The target is a 3-hydroxyisobutyrate dehydrogenase-like beta-hydroxyacid dehydrogenase from Actinomycetes, possibly a single domain of it.

Target sequence: MYVMWAGFMHGAAMVAPAGVTAGEFAAMATPWLTAMTGAFQGFAAVVDGGDYTVEGQQSLQFSNLSDLLAASSDQGISTEVVAMAQRLIQRQIDAGHGEEGFARIIESIRQPG

The site is mostly helical, with a nonpolar surface that includes Phe25, Met28, Trp32 and Met36, the acidic Glu24 and Asp67, and a polar loop carrying Gln57 and Gln58. The binder, an 81-residue minibinder, meets it mainly through helices 2 and 3.

Starting binder: SLVRKKMEKILQKIKEEMEEIIKGFSPEKKAKVYAQYEMFKASALALVDKHGKQNPEALLEAVGVIVKTLIYASIIAVANN

Backbone model:
Amino acid sequence: MYVMWAGFMHGAAMVAPAGVTAGEFAAMATPWLTAMTGAFQGFAAVVDGGDYTVEGQQSLQFSNLSDLLAASSDQGISTEVVAMAQRLIQRQIDAGHGEEGFARIIESIRQPG
Amino acid sequence: SLVRKKMEKILQKIKEEMEEIIKGFSPEKKAKVYAQYEMFKASALALVDKHGKQNPEALLEAVGVIVKTLIYASIIAVANN
């Protein structure tokens, strides 16, 4: 919950210099976040099955957040939230798992070193 | 306006990348991704129309990157269903 809200606050901070209010951002973000919860059962099935190469999974390399990091830095805001997510992703790409699905990032959490 | 036209070009590039990625999806999955794209496009253009005069380059960069990120997240979510 708190990590999800940190992501929301990051997005609100990115658009604020352009004059977009947090209320306007929330009105856009609410239906997006609702739709994203549709992935939870699919991610859970992959994790429980232990095979991150399941056909139809989006590749982890596609989930790269480097553009979001760069834009956040250009806006002069903290990159901490985006960098945390990118570190989990990048660790698995660096280990050779970039063609595997996004659920693979649980291994970055299970084995932090 | 010029800012709106720039946002439309950004959105078109995102759509073209999206279409290549989802090329092998079922018609049902494609329809879900397109519906999300149209929702993000409408929101992005509304923000540009309302806020585009004060700091147009910051607006284009922030909104463009957020929409691109969210479209890619939508593809992941749809692929897993």

Every structure and outcome here comes from prediction, and none from measurement. Each variant is compared with the parent sequence, the best design so far. Mutations are always in the binder, and the residues they contact belong to the target.

## Variant 1: positions 51 and 79

The mutations are His51 to Ser and Ala79 to Asn. His51, in helix 2, hydrogen bonds to target Glu24 and the Gly19 backbone, while Ala79 grazes Gly56 and Gln58. The predicted effect is negative. No reliable pose emerges, so new contacts are unknown, but serine may be too short to replace histidine's bonds.

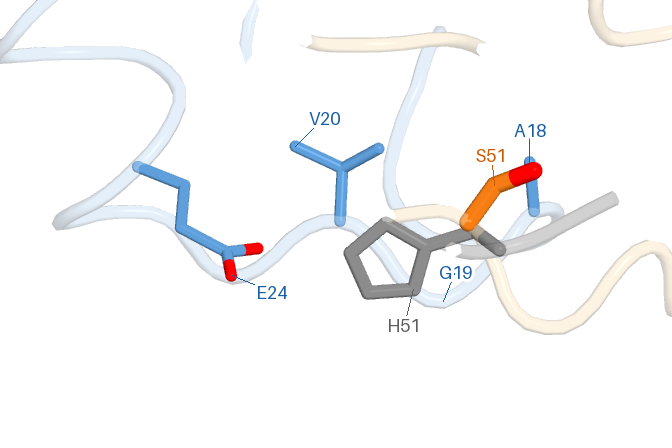
His51 to Ser near target Gly19, Val20 and Glu24, with the old side chain gray, the new one orange and target residues blue. Dashes in these pictures mark polar contacts in a single prediction; only those that persist from model to model count as bonds in the text.

## Variant 2: positions 75 and 76

Ile75 to Leu and Ile76 to Arg alter helix 3. Both isoleucines touch target Gln58, and Ile76 also meets Phe43 and Phe102. The predicted effect is neutral, and the parent sequence stays. Leu75 has no lasting contact, while Arg76 hydrogen bonds to Ser63 and the Gln58 and Ser59 backbones, perhaps offsetting the lost packing.

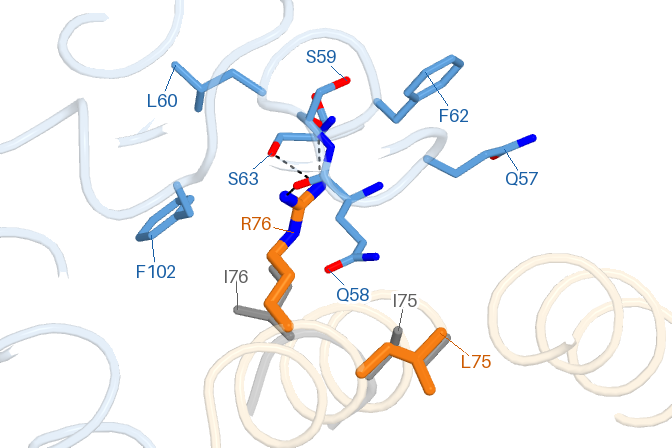
Ile75 to Leu and Ile76 to Arg near target Gln58, Ser59, Ser63 and Phe102.

## Variant 3: positions 21 and 72

Ile21 to Arg, in helix 1, and Tyr72 to Lys, in helix 3, replace two residues resting on target Phe62. The predicted effect is positive, making this the parent sequence. Both still touch Phe62, while Arg21 reaches Gln57 and Lys72 hydrogen bonds to the Phe62 and Asn64 backbones. Long side chains with polar tips probably suit an aromatic ring bordered by exposed backbone, though neither mutation is isolated.

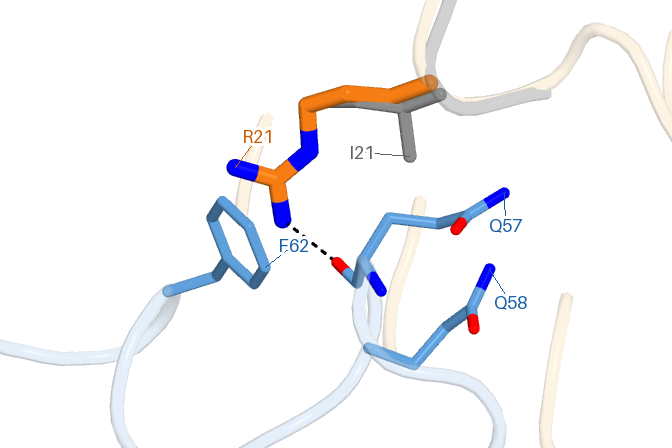
Ile21 to Arg beside target Gln57, Gln58 and Phe62.

## Variant 4: positions 50 and 58

This variant pairs Lys50 to Met with Ala58 to Glu. Lys50 forms a salt bridge with target Glu24, and the Ala58 backbone hydrogen bonds to Gln75. With a neutral predicted effect, neither is kept. Met50 only brushes Glu24, as Glu58 does Ala18, suggesting that the salt bridge is dispensable.

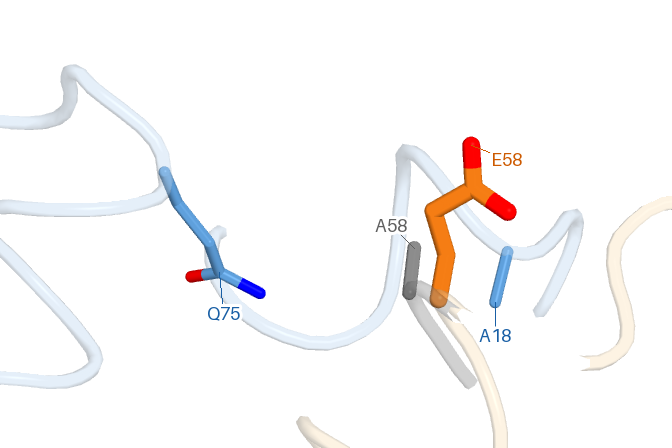
Ala58 to Glu with target Ala18 and Gln75.

## Variant 5: positions 58 and 77

Ala58 to Tyr and Ala77 to Val enlarge helix 3 residues that contact target Gln75 and Met36, respectively. The predicted effect is neutral, leaving the parent sequence unchanged. Tyr58 lies against Pro17 and hydrogen bonds to Gln75 and the Met14 backbone, while Val77 adds Gly38 and Ala39. Why these contacts bring no gain is unclear.

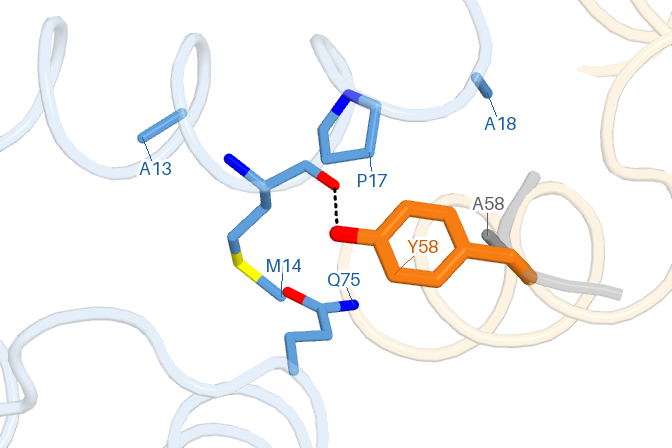
Ala58 to Tyr among target Met14, Pro17 and Gln75.

## Variant 6: position 40

Phe40 to Asp replaces a helix 2 ring that leans on target Trp32. The predicted effect is neutral, so phenylalanine stays. Asp40 hydrogen bonds to Trp32, which may compensate for the packing it gives up.

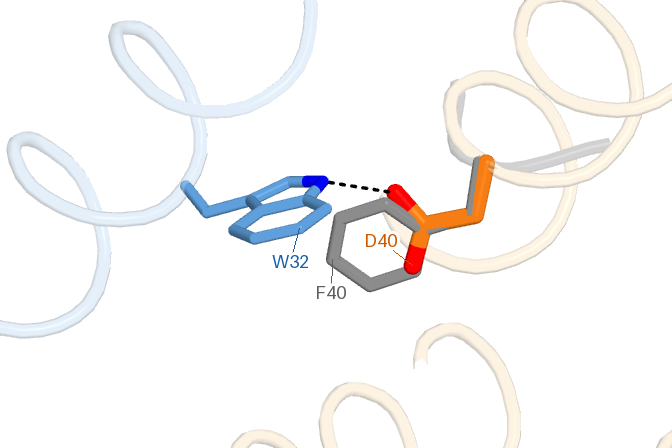
Phe40 to Asp beside target Trp32.

## Variant 7: positions 43, 51 and 58

Ser43 to Val, His51 to Met and Ala58 to Asn come together. Ser43 touches target Met28, His51 bonds to Gly19 and Glu24, and Ala58 bonds to Gln75. Their joint predicted effect is negative. Val43 retains Met28, Met51 moves to Ala18, and Asn58 skims Asp74. As in variant 1, losing histidine's hydrogen bonds is a plausible but unisolated cause.

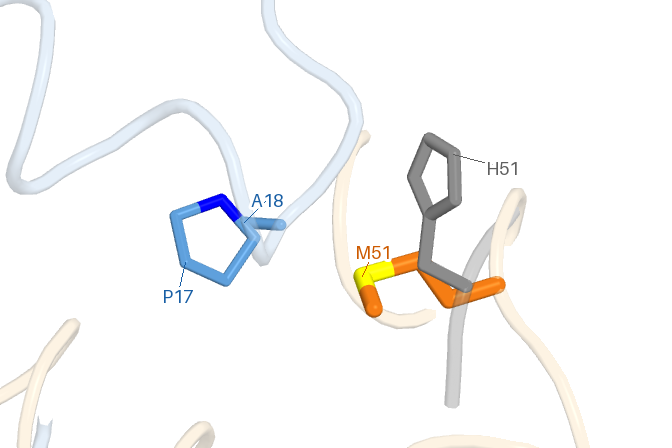
His51 to Met near target Pro17 and Ala18, with the old binder overlaid on the new pose.

## Variant 8: positions 40 and 63

Phe40 to Leu accompanies Val63 to Leu. Phe40 sits against target Trp32, whereas Val63, in helix 3, hardly reaches Val15. The pair has a positive predicted effect and is carried forward. Both leucines touch Met28, and Leu40 retains Trp32, so together they probably fit this nonpolar patch more closely.

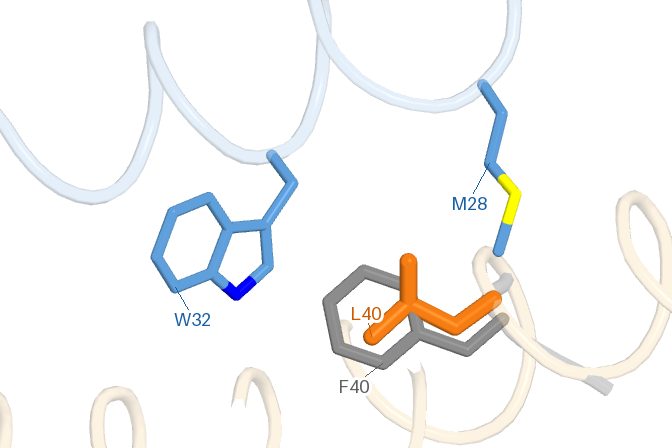
Phe40 to Leu with target Met28 and Trp32.

## Variant 9: positions 70 and 77

Leu70 to Lys and Ala77 to Leu change helix 3 residues lying on target Trp32 and Met36, respectively. Here the predicted effect is negative. Lys70 keeps the Trp32 contacts, and Leu77 extends to Gly38 and Ala39. The cost could come from a charge in nonpolar surroundings, crowding at position 77, or both.

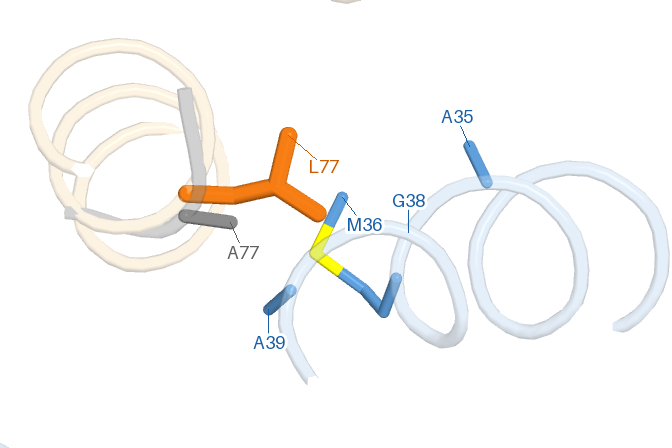
Ala77 to Leu near target Met36, Gly38 and Ala39.

## Variant 10: positions 21 and 47

The mutations are Arg21 to Asp and Leu47 to Tyr. Arg21 touches target Phe62, and Leu47, in helix 2, covers Val20 and Glu24. The predicted effect is negative. Asp21 still meets Phe62, and Tyr47 adds Met28 and a bond to the Glu24 backbone. However, binder Leu63 loses Met28 and Lys72 loses Asn64, suggesting that the new residues disturb their neighbors.

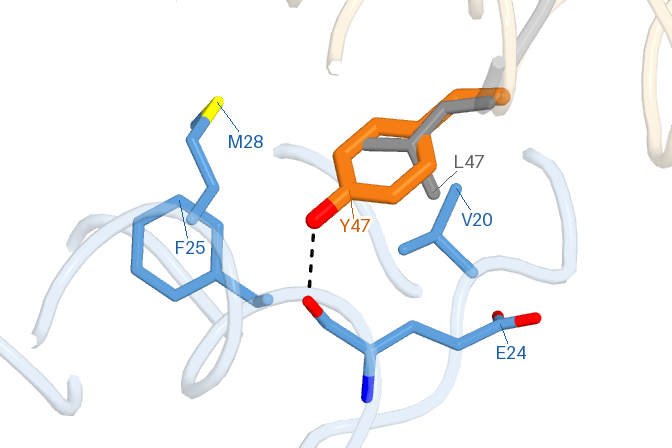
Leu47 to Tyr among target Val20, Glu24 and Met28.

## Variant 11: position 74

Ser74 to Thr adds a methyl group to a helix 3 residue that hydrogen bonds to target Trp32. The predicted effect is positive, and threonine joins the parent sequence. Thr74 keeps the bond and also presses against Met36, which probably explains the gain.

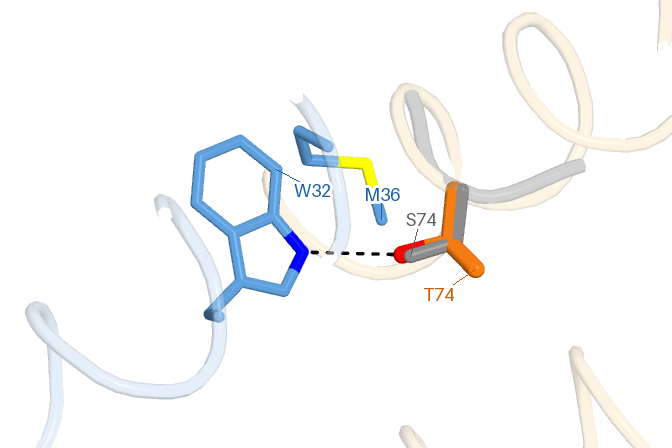
Ser74 to Thr with target Trp32 and Met36.

## Variant 12: positions 40 and 81

Leu40 to Arg is paired with Asn81 to Leu. Leu40 contacts target Met28 and Trp32, and the terminal Asn81 lightly touches Gly38, Ala39 and Gly42. The combination has a negative predicted effect. Arg40 keeps only Trp32, and Leu81 makes little contact. Aspartate is tolerated at position 40 in variant 6, so losing Met28 seems a likelier cause than polarity alone.

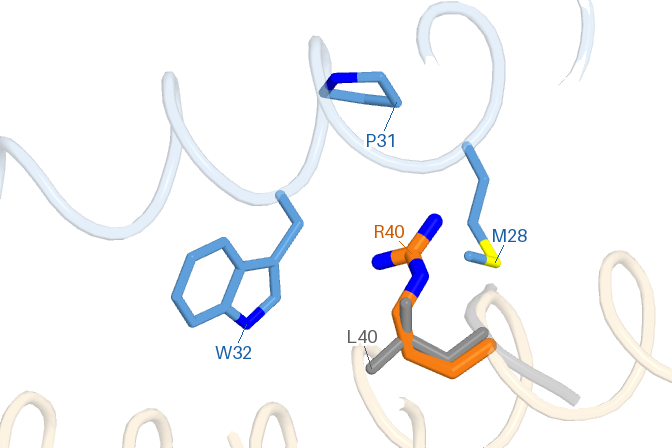
Leu40 to Arg near target Met28, Pro31 and Trp32.

## Variant 13: positions 25, 59 and 77

This variant combines Phe25 to Ile, Leu59 to Tyr and Ala77 to Leu. Binder Phe25, in a loop, grazes target Gln58; Leu59 rests on Ala18; and Ala77 now only skims Met36, Ala39 and Phe43. The predicted effect is strongly negative. Ile25 remains peripheral, Tyr59 adds Val20, and Leu77 presses on all three partners. Binder Leu47 loses Val20 and Arg21 loses Gln58, so extra bulk at both ends of helix 3 may unsettle the fit.

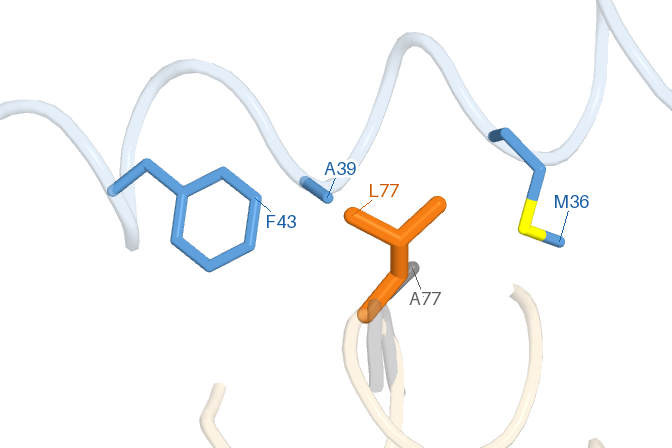
Ala77 to Leu beside target Met36, Ala39 and Phe43.

## Variant 14: position 70

Leu70 to Met replaces a branched side chain lying against target Trp32. The predicted effect is neutral, and the parent sequence stands. Met70 also reaches Ala29, but binder Arg21 loses Gln58, and these changes may cancel.

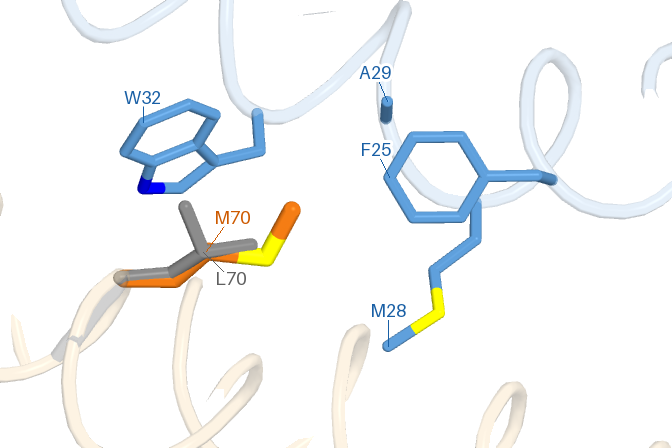
Leu70 to Met near target Ala29 and Trp32.

## Variant 15: positions 72 and 75

Lys72 to Met comes with Ile75 to Tyr. Lys72 bonds to the backbones of target Phe62 and Asn64, and Ile75 contacts Gln58 and Phe62. Together they have a negative predicted effect. Met72 touches only Ser63, and Tyr75 finds no stable partner. Methionine's inability to donate side-chain hydrogen bonds probably contributes.

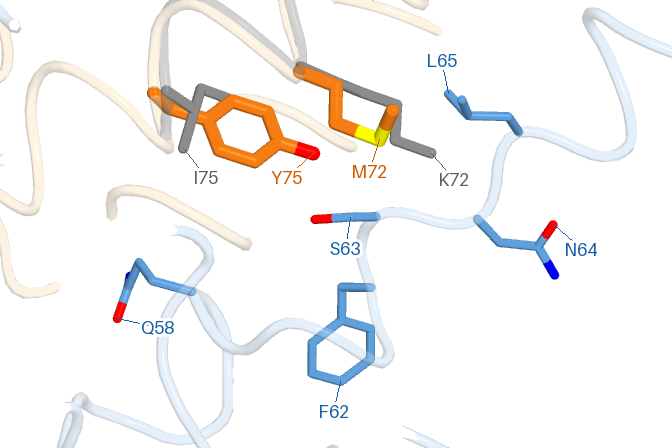
Lys72 to Met and Ile75 to Tyr near target Gln58, Phe62, Ser63 and Asn64.

## Variant 16: positions 21, 54 and 72

The mutations are Arg21 to Lys, Gln54 to Glu and Lys72 to Asp. Arg21 bonds to target Gln58 and touches Phe62, Gln54 brushes Ala18 and Gly19, and Lys72 holds Phe62 and Asn64. The predicted effect is negative. Lys21 meets only Gln57, neither acid keeps a contact, and binder Lys68 loses its salt bridge to Asp67. Short, acidic Asp72 is probably a poor partner for backbone carbonyls.

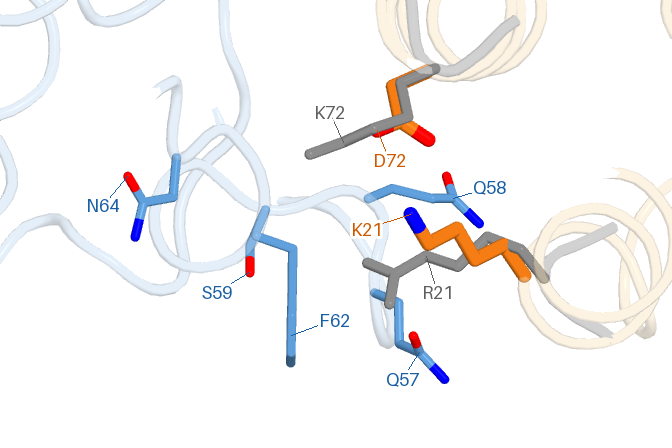
Arg21 to Lys and Lys72 to Asp near target Gln57, Gln58, Phe62 and Asn64.

## Variant 17: position 72

Lys72 to Trp changes only the residue bonded to target Phe62 and Asn64. Its predicted effect is negative. Trp72 scarcely reaches Phe62, supporting the inference that lysine's hydrogen bonds matter more here than aromatic surface.

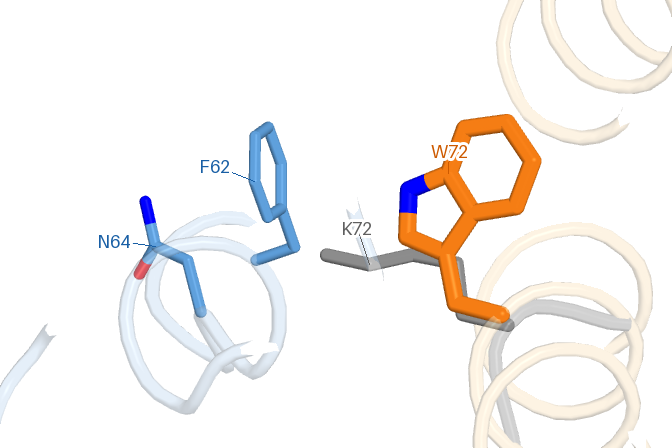
Lys72 to Trp beside target Phe62 and Asn64.

## Variant 18: positions 24, 70 and 81

Gly24 to Asn, Leu70 to Met and Asn81 to Gln are combined. Gly24, in a loop, has no regular partner; Leu70 lies on target Trp32; and Asn81 grazes Gly38, Ala39 and Gly42. The predicted effect is positive, and all three are kept. Asn24 stays off the target, Met70 spans Phe25, Ala29 and Trp32, and Gln81 settles on Gly38. Since Met70 alone is neutral, the gain seems to need at least one of the others.

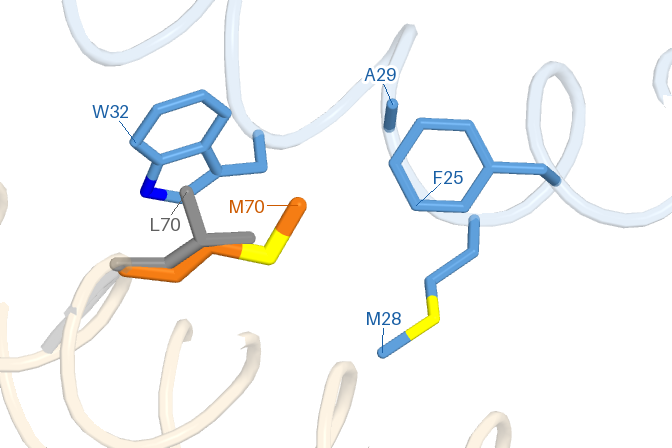
Leu70 to Met among target Phe25, Ala29 and Trp32.

## Variant 19: position 80

Asn80 to His alters the end of helix 3, which touches target Gly42 and Phe43. The predicted effect is neutral, so asparagine remains. His80 adds a hydrogen bond to Gln57, possibly balanced by binder Ile76 losing Phe102.

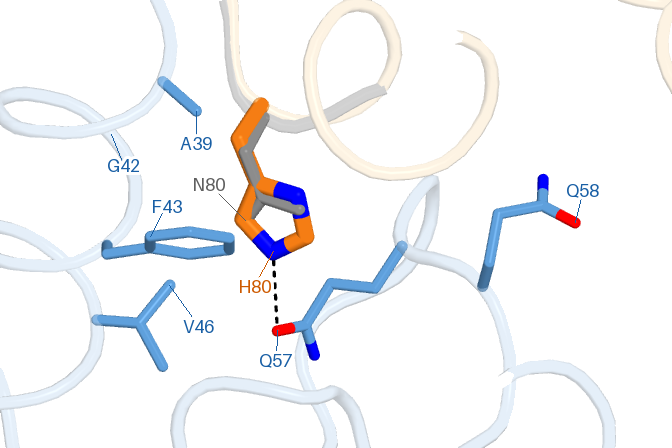
Asn80 to His near target Gly42, Phe43 and Gln57.

## The resulting design

Variant 18 is the best overall, with a confidently modelled interface and a strongly positive predicted effect relative to the start. It carries Arg21, Asn24, Leu40, Leu63, Met70, Lys72, Thr74 and Gln81.

Final sequence: SLVRKKMEKILQKIKEEMEERIKNFSPEKKAKVYAQYEMLKASALALVDKHGKQNPEALLEALGVIVKTMIKATIIAVANQ

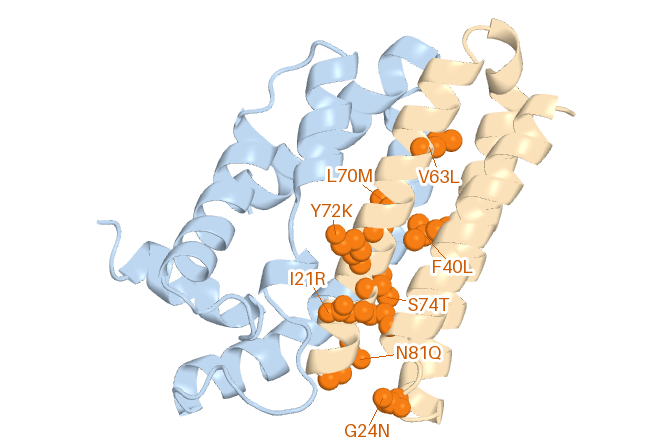
The final complex, with the target pale blue, the binder pale orange and side chains that differ from the start as orange spheres.

## What the target wants

In the center, the predictions favor aliphatic or methionine side chains: binder Leu40, Leu63 and Met70 over target Phe25, Met28 and Trp32. Nearby, Thr74 supplies both a hydroxyl for Trp32 and packing against Met36.

At the flanks, they favor hydrogen bond donors: binder Lys72 for the backbone of target Phe62 and Asn64 and, less certainly, Arg21 for Gln58 and His51 for Gly19 and Glu24. Binder positions 50, 58 and 80 appear more tolerant.

They disfavor replacing Lys72. On the weaker evidence of combined mutations, they also disfavor losing His51 or Arg21, placing positive charge at 40 or 70, and using tyrosine at 47 or 59 or leucine at 77, even where the larger side chain adds contacts.